Interviewer: What surface of the target does this nanobody cover?

Designer: It lies across the strands of ribosome hibernation promoting factor from Bacteroidales and reaches the neighbouring loops, a surface mixing hydrophobic and charged side chains. Every structure and binding effect we discuss is computed, not measured.

Interviewer: The target sequence is: MELTIQSVNFDATEQLKAFAEKKVKKLERFSDDIIQAEVILKVIKPDAASNKDAAVKLLLKHGEAYANKKADTFEEAIDLCTMAIEKQIMKTKSKKERQTTKN

The starting nanobody is: EVQLVESGGGLVQPGGSLRLSCAASGVTSSDNLMGWFRQAPGKGREFVATHINFNGRGRTNYADSVKGRFTISRDNAGNSVYLQMNSLRAEDTAVYYCLFWEFATEGNPYSYTYWGQGTQVTVSS

Modelled complex:
């Protein structure tokens, strides 16, 4: 899986980038069909609660997956994204397995 | 706003060749993915090939079913993608869709995916 990480209007630490990479690459445990991932990290309204925004987009061999979450930290927002995307992958995978079984 | 114009589809005999083209206009970032997916009658849309440009580096990916027969490439400006299809088979018959994925940047923090209207490729025995 290829992965890009963009931070918007802030400088992401190497620790945060490594965390994002690790969390998103764990999605490969649920699918061999992931072609490309994009992670977008941004701060929304600096004084607001839950102002860390993460968006994760995947291109798969047979579809797409996307989540956008806000949280008090980027790490939590990224975790919420990967949880939502895991559910999307498992739903698509279940449809493929059912179709193959119906041969 | 990105617009995609696909061309190069048609009818061809088994063993023949076609070259698909997809031109993107309105592109604002050199960091993007272009590629081809296809959909045969009664089947879901499936991956064929992708070409990513990111941080001055280009990479390609191919579906196993087309490796060695199909080649994806871009023009020098990176705003057009091509698919050279050689040794065509009946199984390659499908509508081929161009994909454009524009990655987020500092000046445009949004990521957009665009699909072409599709071009028909028919390989008749």
């Amino acid at each position: 899986m290829e992965l890009t990480i963009q931070s918007v209007n802030f400088d992401a630490t190497e620790q945060l980038k490594a965390f994002a990479e690790k969390k998103v690459k764990k999605l490969e445990r649920f699918s061999d069909d992931i072609i490309q991932a994009e992670v977008i990290l941004k701060v929304i309204k600096p004084d607001a609660a839950s102002n860390k925004d993460a968006a994760v987009k995947l291109l798969l061999k047979h579809g797409e997956a996307y989540a956008n979450k806000k949280a008090d930290t980027f790490e939590e927002a990224i975790d919420l994204c990967t949880m939502a995307i895991e559910k999307q992958i498992m739903k698509t995978k279940s449809k493929k397995e059912r179709q193959t079984t119906k041969n | 706003e990105v617009q995609l114009v696909e061309s190069g589809g048609g009818l061809v005999q088994p063993g023949g060749s076609l070259r698909l083209s997809c031109a993107a206009s309105g592109v604002t970032s050199s960091d993007n993915l272009m590629g081809w997916f296809r959909q045969a009658p009664g089947k879901g849309r499936e991956f064929v090939a992708t070409h990513i440009n990111f941080n001055g580096r280009g990479r390609t990916n191919y579906a196993d079913s087309v490796k060695g027969r199909f080649t994806i490439s871009r023009d020098n400006a990176g705003n057009s993608v091509y698919l050279q299809m050689n040794s065509l088979r009946a199984e390659d018959t499908a509508v081929y869709y161009c994909l454009f994925w524009e990655f987020a940047t500092e000046g445009n923090p949004y990521s957009y995916t665009y699909w072409g209207q599709g071009t028909q490729v028919t390989v008749s025995s």

Numbering runs sequentially along each chain, without an antibody scheme. We begin with binder replacements F54->Y/R59->K in CDR2. F54 rests on target T4, and R59 forms a salt bridge with target E2. Would they help or hurt?

Designer: Neither, really, in the prediction, so the starting design remains the current lead. Lysine preserves the salt bridge, while tyrosine keeps the T4 contact and adds a hydrogen bond to the target's I5 backbone, without evident benefit.

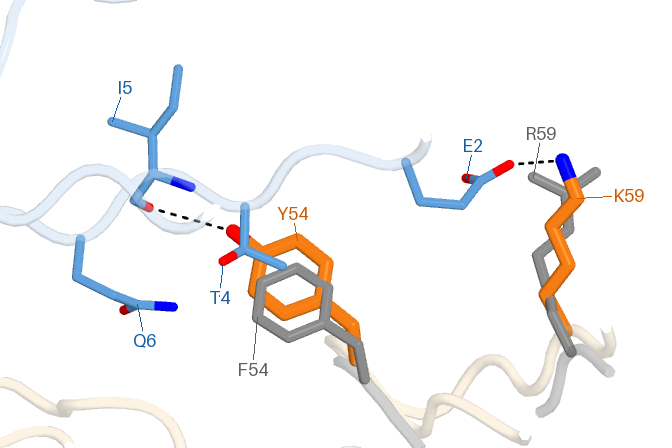
F54->Y/R59->K beside target E2, T4 and I5, with old side chains gray, new ones orange and target residues blue. In every panel, a dashed line is a polar contact in that particular model; the text goes by what most predictions agree on, which may be fewer bonds.

Interviewer: In CDR3, L99 lies against target L59. How would you classify the effect of L99->G?

Designer: Predicted binding is greatly decreased, and no reliable pose emerges. Removing the side chain probably leaves a hydrophobic gap and loosens the base of the loop.

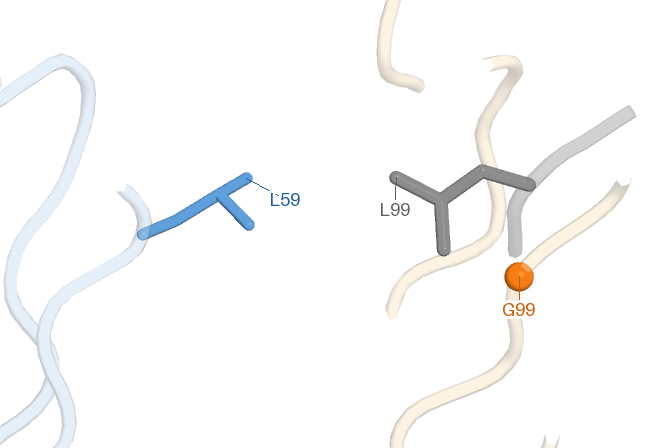
L99->G beside target L59.

Interviewer: Does W101->N/A104->I in CDR3 weaken or strengthen binding? W101 covers target Q36, A37, E38, K57 and L59, hydrogen-bonding to E38. A104 touches target I40 and bonds to E38 through its backbone.

Designer: It weakens predicted binding sharply, leaving the pose uncertain. Losing the broad ring or crowding position 104 could each be responsible.

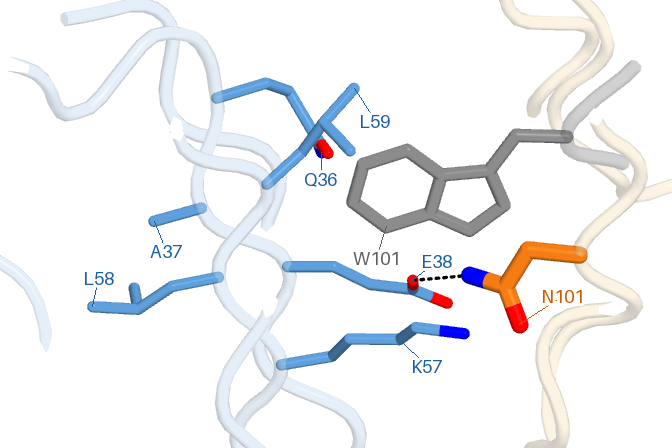
W101->N beside target Q36, E38, K57 and L59.

Interviewer: How does R59->K/S111->G/Y112->G affect recognition? R59 pairs with target E2, while in CDR3, S111 hydrogen-bonds to target E38 and Y112 grazes target K57.

Designer: Modelled recognition suffers badly, and the binder shifts. The salt bridge survives, but position 111 loses its hold. I suspect the glycines, which remove a hydrogen bond and may make the loop too flexible.

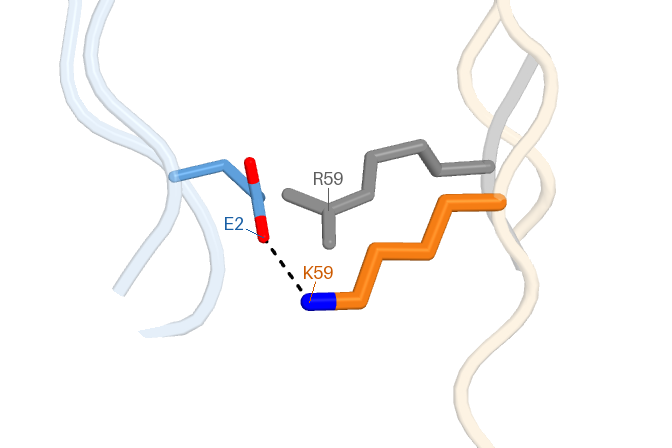
R59->K beside target E2.

Interviewer: Compare D31->N/E106->R with the current lead. D31 in CDR1 has no consistent contact, and E106 in CDR3 brushes target S7. Which binds more tightly?

Designer: The variant is predicted to, and becomes the current lead. R106 hydrogen-bonds to the backbone of target S7 and F10, rests on V8 and forms a salt bridge with D11. N31 only skims target Q6. Reversing the charge near D11 plausibly helps, though neither replacement is tested alone.

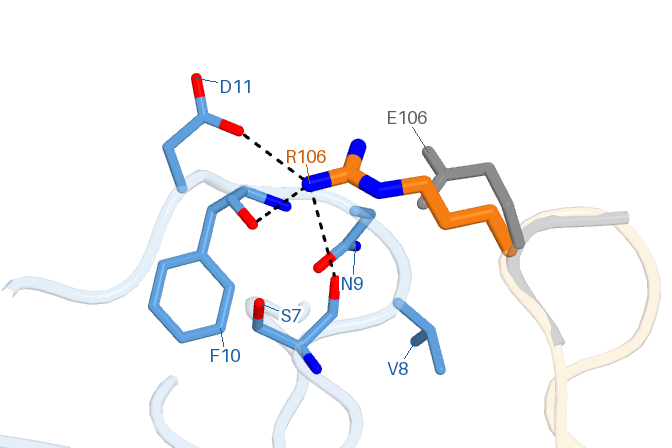
E106->R beside target S7 through D11.

Interviewer: T105 in CDR3 lightly touches target V8. Would T105->S help or hurt?

Designer: Neither, by the prediction, so it is not kept. Serine grazes target Q6 and V8. Binder G107 gains a backbone hydrogen bond with V8 while R106 loses its packing there, perhaps an even trade.

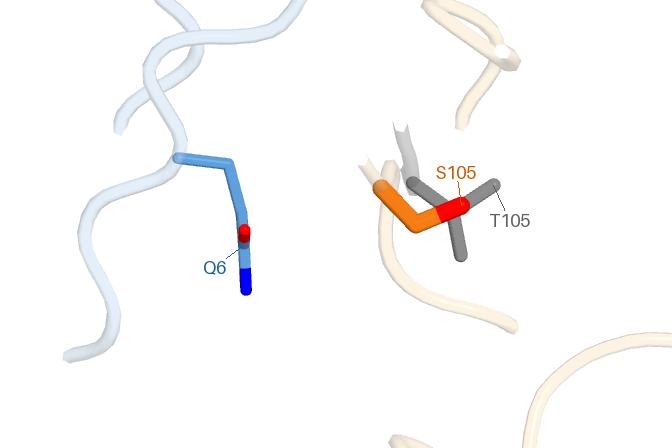
T105->S beside target Q6.

Interviewer: I52 in CDR2 just reaches target T4 and Q36. With I52->V, is binding increased, decreased or unchanged?

Designer: Increased in the model, and this becomes the current lead. The smaller valine retains only a faint contact with Q36, so the contacts do not explain the gain.

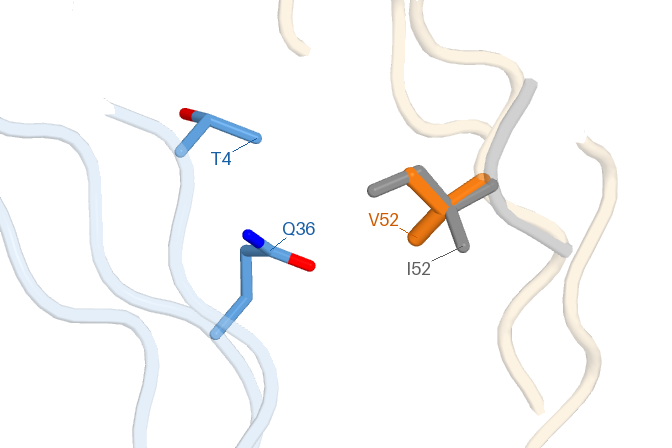
I52->V beside target T4 and Q36.

Interviewer: L33 in CDR1 sits against target Q36 and L59. Does L33->I weaken or strengthen binding?

Designer: It weakens predicted binding. Isoleucine keeps Q36 but loses L59, and new contacts from binder W101 to target L58 and binder S111 to target K57 do not compensate. Branching closer to the backbone probably suits this spot less well.

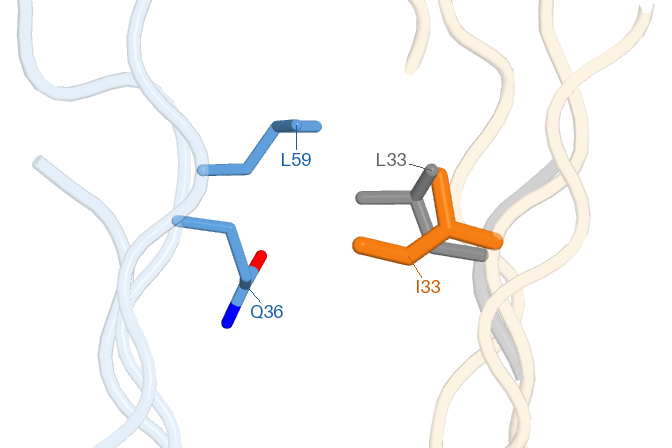
L33->I beside target Q36 and L59.

Interviewer: Help me understand recognition with T50->D/T113->A. T50 in CDR2 brushes target I35 and L59, and T113 in CDR3 hydrogen-bonds to target K57.

Designer: Recognition is expected to suffer greatly, with no dependable pose. Aspartate may bury a charge beside hydrophobic residues, and alanine cannot make threonine's side-chain bond. Their effects cannot be separated here.

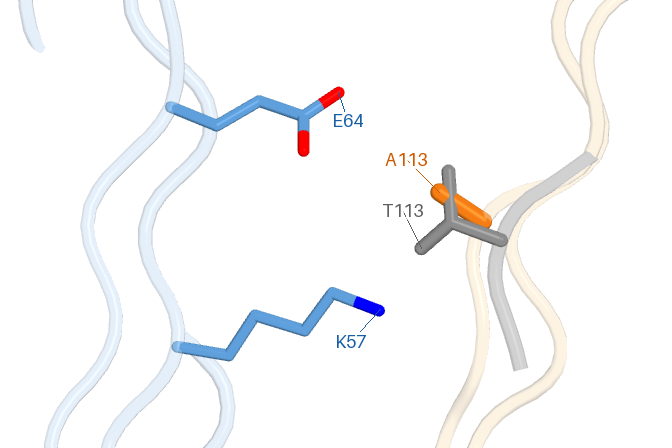
T113->A beside target K57 and E64, with the variant laid onto the earlier design's pose.

Interviewer: Binder F54 contacts target T4. Which binds more tightly, F54->V or the current lead?

Designer: Neither; they look equivalent in the model, and phenylalanine stays. Valine still reaches T4, suggesting that this contact needs no aromatic ring.

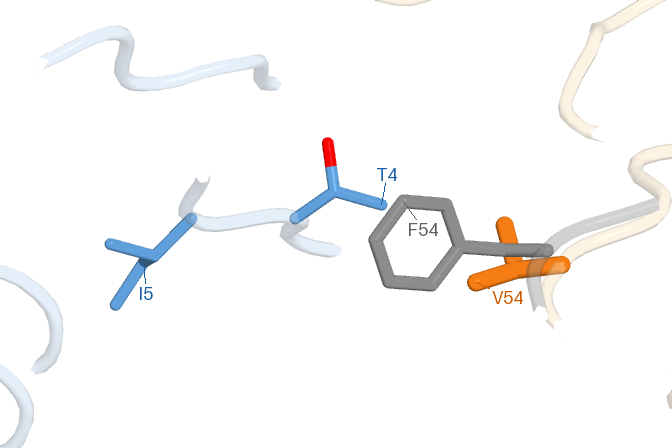
F54->V beside target T4 and I5.

Interviewer: Would L99->Y/W101->H/R106->F help or hurt? L99 meets target L59, W101 spans target Q36 to E38 plus K57 and L59, and R106 engages target V8, F10 and D11.

Designer: They are predicted to help, and all three enter the current lead. Y99 still meets L59, while H101 keeps the E38 hydrogen bond without tryptophan's broad packing. F106 lies against target N9 and F10 and pairs backbone to backbone with N9. Target K57 now bonds to binder S111 instead of T113. A better fit along the target loop may outweigh the lost salt bridge, but the credit belongs to the combination.

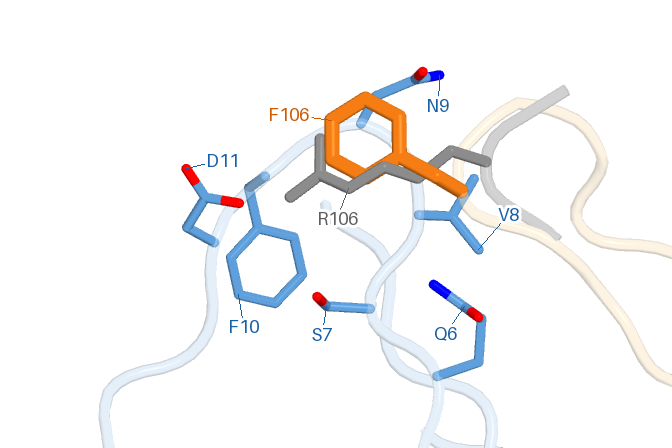
R106->F beside target Q6 through D11.

Interviewer: Classify T105->S/F106->H. T105 skims target Q6, S7 and V8, and F106 holds target N9 and F10.

Designer: Computed binding is greatly decreased. Yet H106 keeps those contacts and adds a bond to the target's S7 backbone. Target K57 loses its bond to binder S111 and gains packing from H101. These changes hardly explain so large a drop. Since T105->S was neutral earlier, the more polar ring at 106 is a tentative suspect.

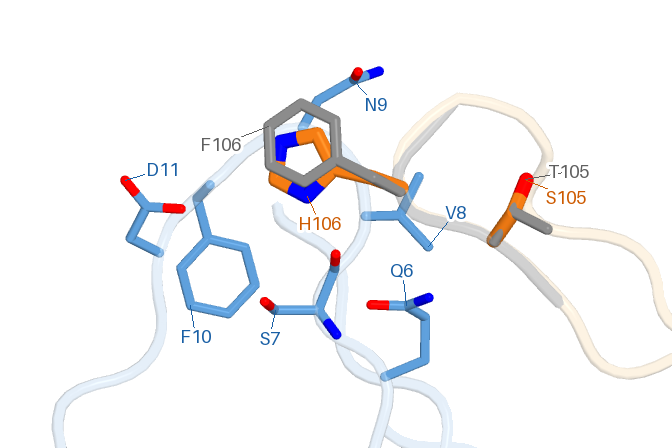
T105->S/F106->H beside target Q6 through D11.

Interviewer: Does F103->M/A104->I/S111->M in CDR3 weaken or strengthen binding? F103 covers target T4, Q36 and E38, A104 meets target E38 and I40, and S111 hydrogen-bonds to target E38 and K57.

Designer: It weakens modelled binding severely, and the pose moves. M103 loses Q36, positions 104 and 111 lose their hydrogen bonds, and F106 leaves target N9 and F10. Some packing appears elsewhere, but the added bulk around E38 may push CDR3 out of place.

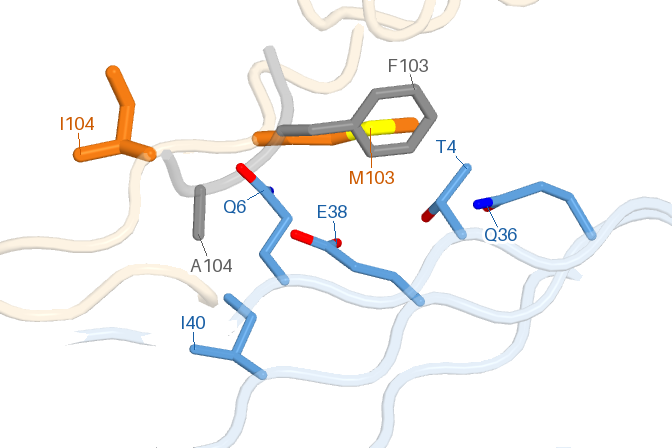
F103->M/A104->I beside target T4, Q36, E38 and I40.

Interviewer: What happens to recognition with F54->L/A104->P/P109->E? F54 touches target T4, A104 bonds to target E38 beside I40, and P109 in CDR3 rests on target V8.

Designer: Predicted recognition suffers heavily, with the binder repositioned. L54 keeps T4 and E109 forms a salt bridge with target K42, but positions 104 and 111 lose their E38 bonds, and F106 loosens on the target loop. Proline has no backbone NH to donate, which likely contributes.

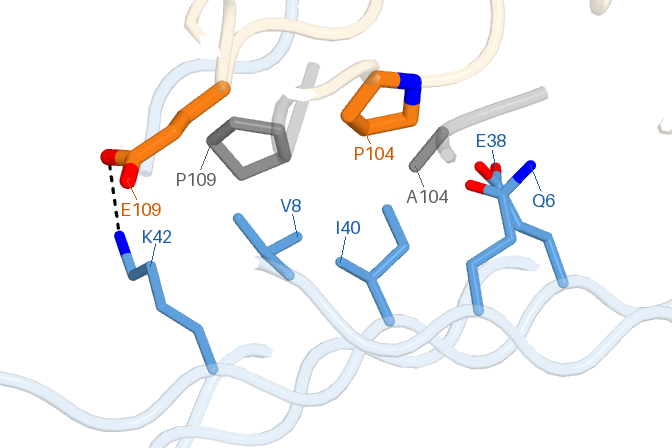
A104->P/P109->E beside target V8, E38, I40 and K42.

Interviewer: Compare F106->Y/G107->R/P109->D with the current lead, where F106 holds target N9 and F10, G107 grazes N9, and P109 meets target V8. Which is tighter?

Designer: Neither, as computed, so the current lead stands. Y106 preserves phenylalanine's contacts, R107 only brushes the target, and D109 touches V8 while forming a salt bridge with target K42. Tyrosine seems an adequate substitute in this company.

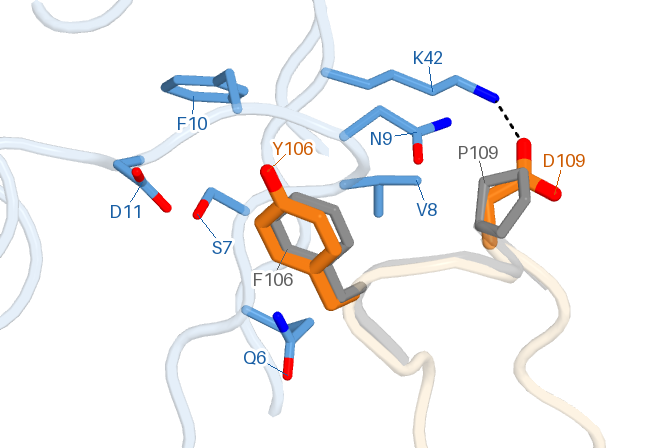
F106->Y/P109->D beside target V8, N9, F10 and K42.

Interviewer: Would P109->M alone, at that contact with target V8, help or hurt?

Designer: It is predicted to hurt a great deal. Methionine reaches both V8 and target K42, so lost contacts are no explanation. Proline, and perhaps aspartate, may support a turn that methionine favors less.

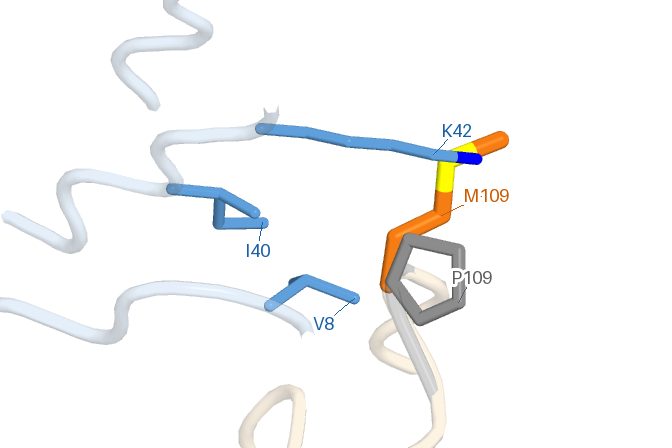
P109->M beside target V8, I40 and K42.

Interviewer: How would you classify F54->P/T105->D/F106->N? F54 meets target T4, T105 skims target Q6 through V8, and F106 lies on target N9 and F10.

Designer: Expected binding is greatly decreased, and no trustworthy pose remains. Proline could distort CDR2, aspartate adds a charge, and asparagine removes the aromatic surface. Any of these might matter.

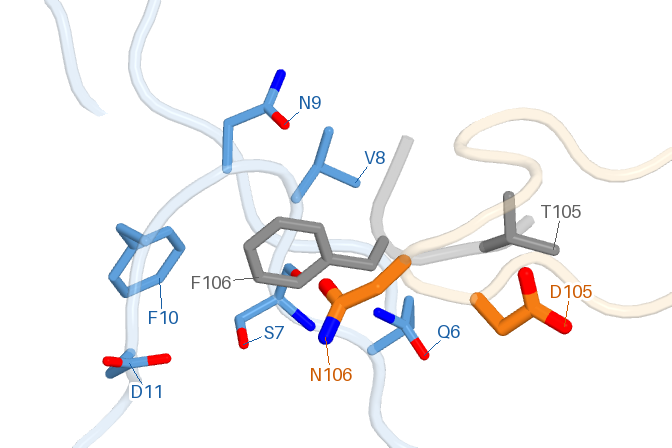
T105->D/F106->N beside target Q6 through D11.

Interviewer: Which design comes out best across the rounds?

Designer: The one carrying D31->N/I52->V/L99->Y/W101->H/E106->F. It is predicted to bind far better than the start, with a confidently modelled interface.

Its sequence is: EVQLVESGGGLVQPGGSLRLSCAASGVTSSNNLMGWFRQAPGKGREFVATHVNFNGRGRTNYADSVKGRFTISRDNAGNSVYLQMNSLRAEDTAVYYCYFHEFATFGNPYSYTYWGQGTQVTVSS

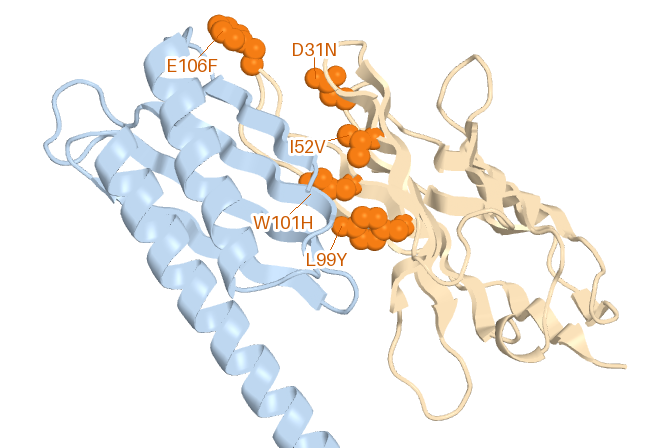
The whole final complex, with the target pale blue, the binder pale orange and side chains that differ from the start as orange spheres.

Interviewer: So what does this target want from a binder?

Designer: The predictions favor hydrophobic cover over target L59, from binder L33, framework F37 and a substantial side chain at 99. Nearby, framework F47 lies on target I35 and K61.

They also favor hydrogen bonds around target E38, supplied by binder H101, the backbone of a small A104, and S111, which reaches target K57 too. Binder F103 packs alongside. At the target's N9 and F10 loop, they favor phenylalanine or possibly tyrosine at binder position 106, with backbone pairing to N9.

The edge near target E2 and T4 looks more forgiving, accepting arginine or lysine at binder position 59 and phenylalanine, tyrosine or valine at 54.

On the binder, the predictions argue against glycine at 99, isoleucine at 33 and methionine at 109. Less certainly, because they come in combinations, they disfavor bulk or proline at 104, losing serine at 111, aspartate at 50, and histidine or asparagine at 106. Extra contacts alone do not ensure better predicted binding.